# Fitting a minibinder to a blue copper domain

A lone aspartate sits among mostly uncharged side chains at this site on a blue (type 1) copper domain-containing protein from Gemmatimonadota. What should a binder place on and around it?

Target sequence: MGRLLALLATIVLFAGCGGHDVSGPMAPESAAVSMPGFSFTPFTTTIVVGETVTYDFPAESHNVIFAKVTGAPADIQETTNQKVTRSFLTAGTFPYDCTIHPGMSAVVVVR

Starting minibinder, 64 residues: PPYPPELEPVLRFYAARLKKAKGKATAELVIERAADMLNVVRPPDEPEPYTREYAERALAELMQ

A model of the two together, with the target as the first chain:
Amino acid sequence: MGRLLALLATIVLFAGCGGHDVSGPMAPESAAVSMPGFSFTPFTTTIVVGETVTYDFPAESHNVIFAKVTGAPADIQETTNQKVTRSFLTAGTFPYDCTIHPGMSAVVVVR
Amino acid sequence: PPYPPELEPVLRFYAARLKKAKGKATAELVIERAADMLNVVRPPDEPEPYTREYAERALAELMQ
């Protein structure tokens, strides 16, 4: 009984207190990728494990489909006019593309 | 194999895209991105950057 209550109180304080020293679910954005024309810019995004990439989707519809490499984050299905963030929890090299536009590809390098 | 085995996942990724490319301009762009990606994964003991021509040959060989 006491252990469950203490865990719940701790979780609520981290979620509800406005984040004095919160790192997990509120990890700061470390990189951004834009999509001018039919491209991902920059081609290479370099981050460290635990950091995030924010994909800034324009009015032109794109997706972000990762190569099947262990540790790749979830694909982003077709999206417009929205920012979508992905966390990279595994060191490695993670190629991706837009399958709507062949040749629209890039990479996240996680160190 | 005619290329380091580390390149195979990249080559397979771009081979699939090259098969879907419609027209010469799109195919050439896919090959250029393949070369860019090969250079991201280039091993430290490989002294020369991979060329577009190298990527094209390697993709053609994989796709046989």

Every structure and binding outcome here comes from computational prediction, not measurement. Each mutant is made from, and compared with, the best design so far, called the template.

## Around the target's Phe43, Asp97 and Pro102

The binder's second helix rests Leu29 on the target's Gly103 and Asp36 on its Phe43. What do L29Q and D36Y do together?

Result: The mutant comes out far behind in the prediction, with no reliable placement on the target. Added polarity at 29 or bulk at 36 could be responsible.

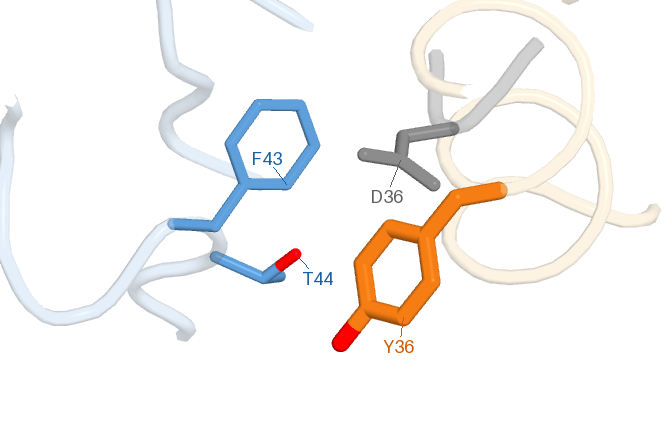
D36Y beside the target's Phe43 and Thr44, with the old side chain gray, the new one orange and target residues blue. Throughout, dashed lines are the polar contacts of just the one model drawn; some don't hold up in repeat predictions, and the text doesn't count them.

Phe13, on the binder's first helix, lies against the target's Ala67, Pro95, Tyr96 and Asp97. How does F13R fare?

Result: The prediction puts it far ahead, and it becomes the template. Arg13 keeps Ala67 and Pro95, releases Tyr96 and forms a salt bridge with Asp97. In this setting, the charge pair probably offers more than the ring.

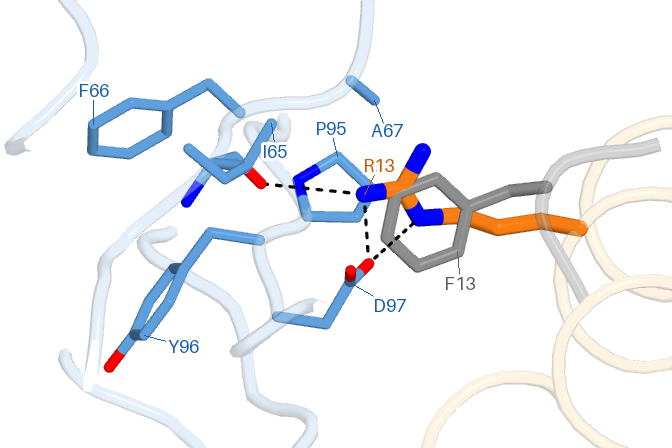
F13R near the target's Ala67, Pro95, Tyr96 and Asp97.

Thr26, on the binder's second helix, touches the target's Pro102. What follows from trimming it with T26A?

Result: This mutant falls far behind, and its predicted position is uncertain. Threonine may support the local fit or the shape of its own helix.

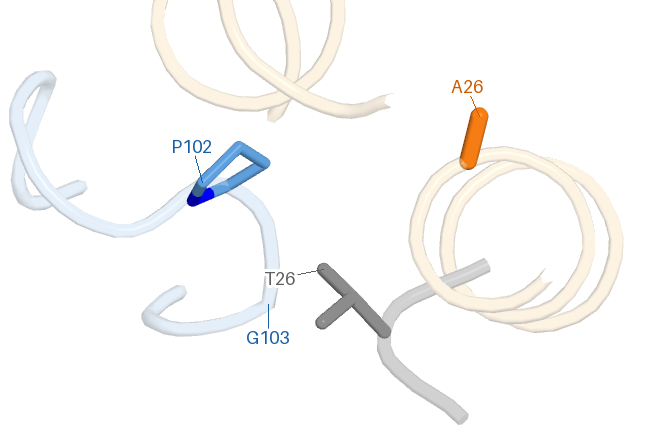
T26A, overlaid on the template's pose, near the target's Pro102 and Gly103.

The binder's Val30 also meets the target's Pro102, while Asp36 meets Phe43. What about V30T with D36V?

Result: The pair lands far behind in the prediction, without a dependable bound arrangement. A hydroxyl may suit the proline ring poorly, or valine at 36 may weaken the helix.

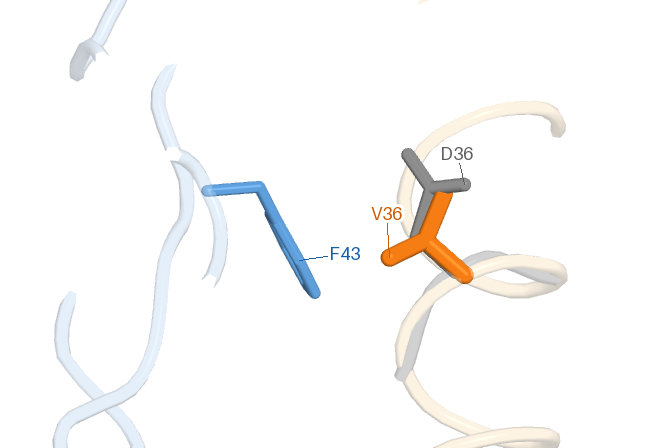
D36V beside the target's Phe43.

## Asp97 and the neighboring target loop

The binder's Arg13 and Arg17, a helical turn apart, both form salt bridges with the target's Asp97. What happens with R13M and R17K?

Result: The mutant comes out ahead in the prediction, and both substitutions carry forward. Met13 covers the target's Ala67, Pro95, Tyr96 and Asp97. Lys17 keeps a salt bridge, touches Pro102 and hydrogen-bonds to the backbone of Cys98, His101 and Pro102. The binder's Pro9, Val10 and Met37 gain contact with Val69, Pro95 and Ala106 respectively, while Asp36 leaves Phe43. The first helix seems to settle more closely, though neither substitution can be credited alone.

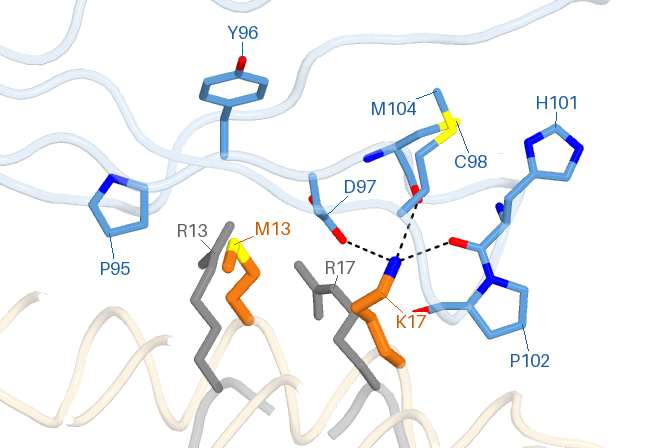
R13M and R17K near the target's Pro95, Asp97, Cys98, His101 and Pro102.

The binder's Leu29 lies over the target's Gly103. How does an aromatic ring, L29Y, compare?

Result: It comes out behind in the prediction. Tyr29 still touches Gly103, so the contacts leave the decline unexplained.

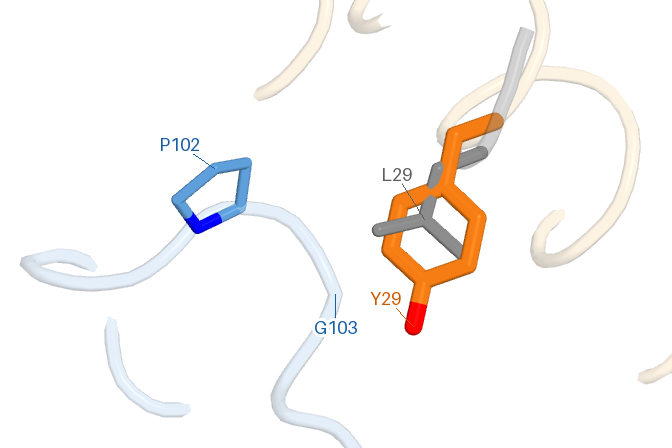
L29Y beside the target's Pro102 and Gly103.

The binder's Lys17 engages the target's Asp97 and loop backbone, whereas Glu61 and Leu62, on its third helix, make no lasting target contact. Where do K17A, E61R and L62F lead?

Result: The prediction places this mutant ahead, making it the template. Ala17 touches only Pro102, the binder's Val10 and Thr26 loosen from Pro95 and Pro102, and Arg61 and Phe62 stay off the target. Lysine's bonds appear dispensable, but the contacts do not explain the gain, which could involve any of the three substitutions.

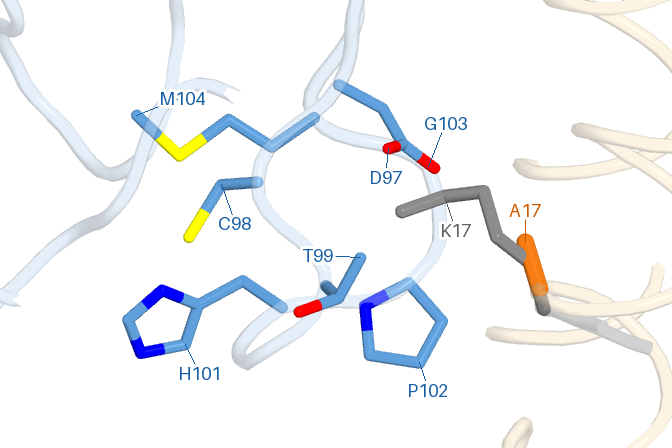
K17A near the target's Asp97, Thr99 and Pro102.

## From the target's Ala67 across to Gly103

The binder's Met13 spans the target's Ala67 and Pro95 through Asp97, and second-helix Val41 grazes Thr93 and Pro95. What do M13R and V41I bring?

Result: Together they come out far behind in the prediction. Arg13 touches Ala67, pairs with Asp97 and hydrogen-bonds to Ile65's backbone, but leaves Pro95 and Tyr96. Ile41 only brushes Thr93. Although the second helix gains contacts, the binder's Pro9 and Ala17 lose theirs, and its Lys20 loses a hydrogen bond to the target's Thr99 backbone. Arginine's value may depend on its neighbors, though Ile41 could share the blame.

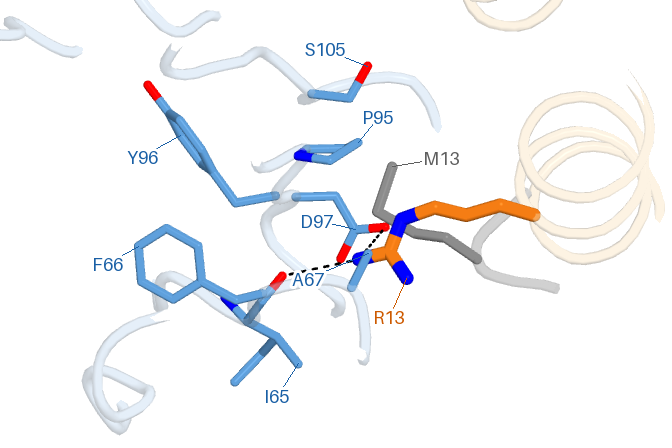
M13R near the target's Ile65, Ala67, Pro95 and Asp97.

Along the binder's first helix, Pro9 touches the target's Val69, Tyr14 hydrogen-bonds to Ser105, and Ala17 meets Pro102. How do P9M, Y14W and A17I fare?

Result: The prediction leaves them far behind. Met9 adds Pro95, Ile17 adds Asp97, and Trp14 adds Gly103 but loses the hydrogen bond. The binder's Val40 reaches Phe43, yet Met13 leaves Ala67, Lys20 leaves Thr99 and Leu29 leaves Gly103. The combined bulk plausibly displaces useful contacts.

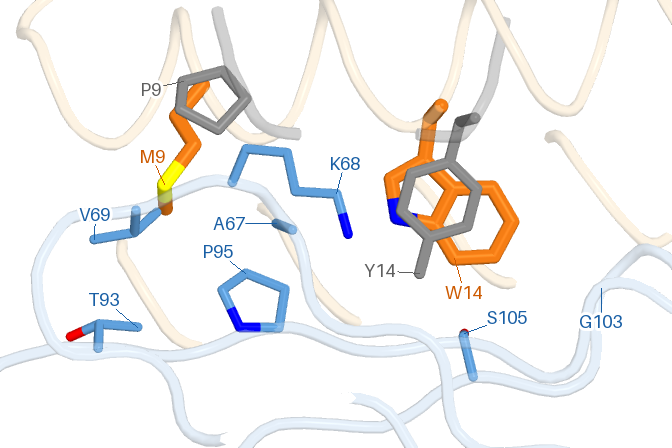
P9M and Y14W near the target's Val69, Pro95, Gly103 and Ser105.

Arg33, on the binder's second helix, leans on the target's Gly103. What does R33Y change?

Result: The mutant trails the template in the prediction. Tyr33 retains that contact, so the cause is unclear; a flexible chain may follow the loop better than a ring.

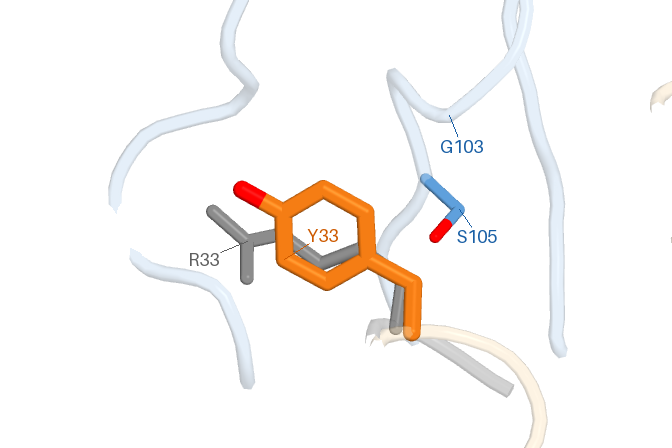
R33Y beside the target's Gly103 and Ser105.

## The target's nonpolar patch around Val107

The binder's Lys20 bonds to the target's Thr99 backbone, and second-helix Met37 nestles among Phe43, Pro95, Ala106 and Val107. What comes of K20N with M37E?

Result: It finishes far behind, with no trustworthy predicted placement. Burying a charge in this patch is probably costly, and the shorter asparagine may not reach Thr99.

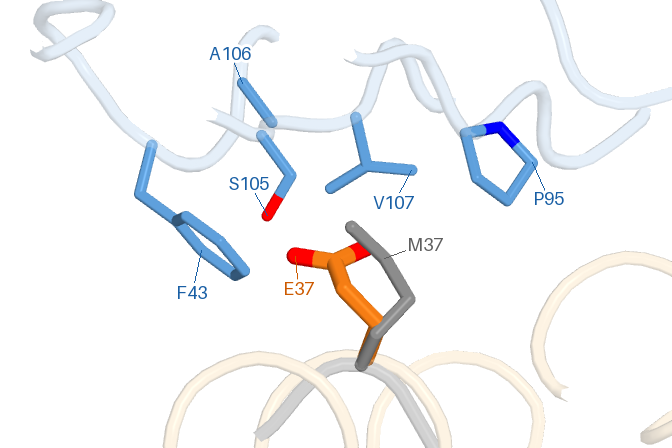
M37E, overlaid on the template's pose, among the target's Phe43, Pro95, Ala106 and Val107.

Take those same binder residues, plus Thr26, which now just skims the target's Pro102. How do K20F, T26D and M37L compare?

Result: These come out far behind in the prediction. Phe20 loses the hydrogen bond and grazes Pro102, Asp26 has no stable target partner, and Leu37 misses Ala106. The binder's Met13 leaves Ala67, while Val41 settles on Thr93. Branched leucine may fill the patch less well, but its effect is not isolated.

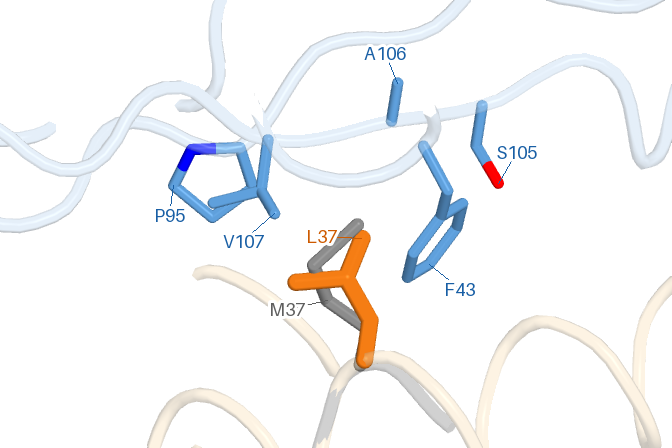
M37L among the target's Phe43, Pro95, Ala106 and Val107.

What if only the binder's methionine on that patch changes, through M37P?

Result: The prediction sets this mutant far behind and cannot place it with confidence. Proline lacks methionine's reach and probably disrupts the helix too.

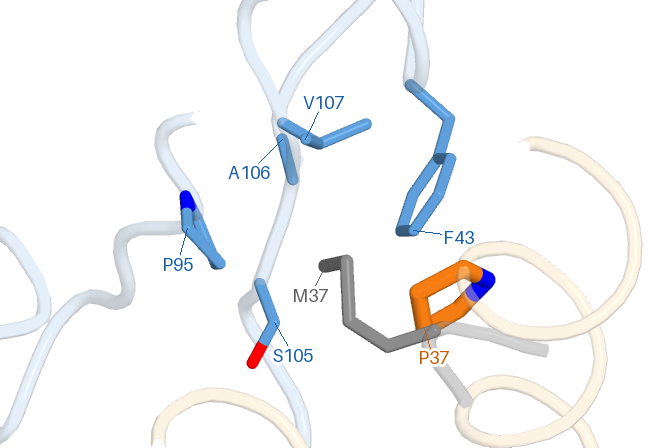
M37P near the target's Phe43, Pro95 and Val107.

## The target loops at the rim

The binder's Ala17 rests on the target's Pro102, which Ala21, in the binder's loop, scarcely reaches. What do A17S and A21L do?

Result: They drop far behind in the prediction. Leu21 presses on Pro102, while Ser17 only grazes Asp97, Pro102 and Gly103. The binder's Pro9 gains Lys68 and Val41 gains Thr93, but Leu29 loses Gly103, suggesting an unfavorable shift in how the helices sit.

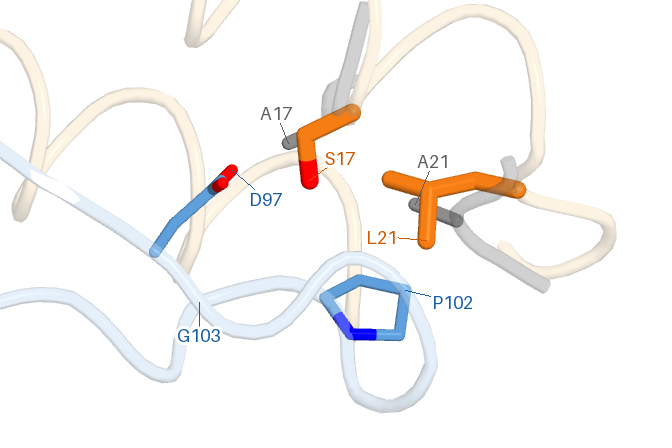
A17S and A21L near the target's Asp97, Pro102 and Gly103.

The binder's Met13 covers the target's Ala67 and Pro95 through Asp97, Ala21 skims Pro102, and Leu29 meets Gly103. What about M13R, A21M and L29Q?

Result: Far behind in the prediction, this mutant has no convincing bound position. Replacing two nonpolar contact residues with polar ones is a plausible cause.

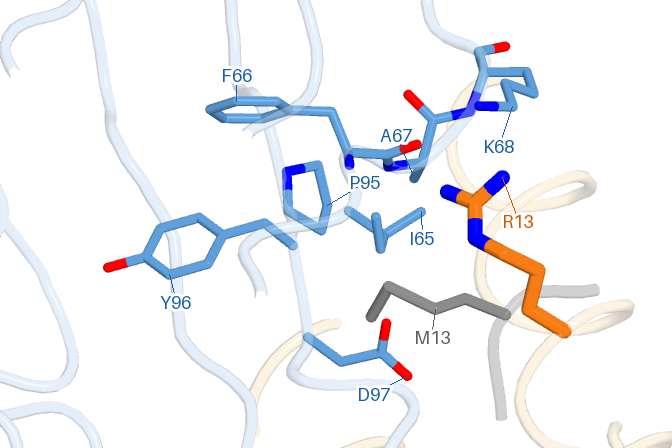
M13R, overlaid on the template's pose, near the target's Ala67, Pro95, Tyr96 and Asp97.

The binder's Pro9 touches the target's Val69, Thr26 brushes Pro102, and Arg33 lies on Gly103. Where do P9L, T26F and R33N leave the design?

Result: It comes out far behind in the prediction. Leu9 adds Ala67 and Pro95, Phe26 still only brushes Pro102, and Asn33 touches Phe43 and hydrogen-bonds to Gly103's backbone. The binder's Met13 loses Ala67, perhaps crowded out by Leu9.

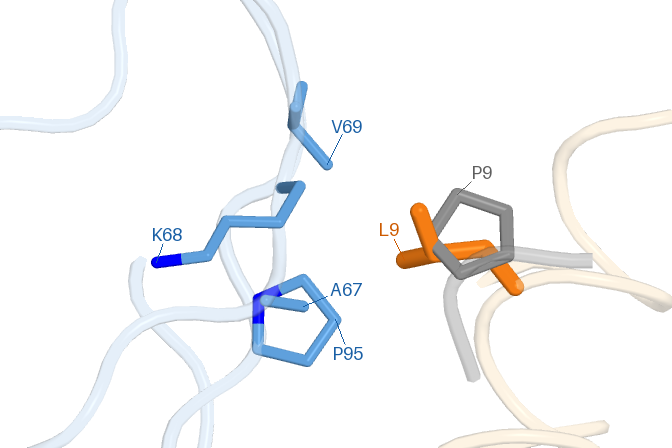
P9L near the target's Ala67, Val69 and Pro95.

## The whole interface

The best design is the template that gains K17A, E61R and L62F while keeping Met13. It stands far ahead of the start, with a confidently predicted interface.

Final sequence: PPYPPELEPVLRMYAAALKKAKGKATAELVIERAADMLNVVRPPDEPEPYTREYAERALARFMQ

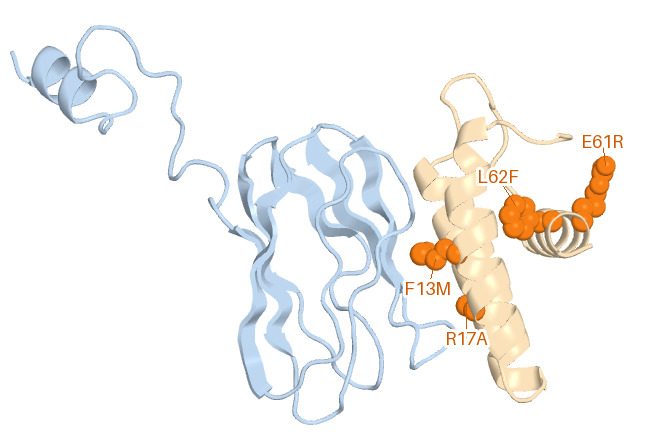
The final complex, with the target pale blue, the binder pale orange and the side chains changed by F13M, R17A, E61R and L62F as orange spheres.

So what does this target want? On the binder's first helix, the predictions favor flexible, nonpolar Met13 across the target's Ala67 and Pro95 through Asp97, and small Ala17 against Pro102. Tyr14 and Lys20 supply hydrogen bonds to Ser105 and Thr99, while a salt bridge to Asp97 appears optional.

On the binder's second helix, they favor Met37 in the target's nonpolar patch, flanked by Asp36 on Phe43 and Val40 on Val107. They also favor keeping Thr26, with Val30 on Pro102 and nonaromatic Leu29 and Arg33 over Gly103.

The predictions disfavor proline at binder position 37, alanine at 26 and tyrosine at 29 or 33. Less certainly, because those substitutions come in groups, they disfavor charge in the nonpolar patch and extra bulk at the rim, even when it adds contacts.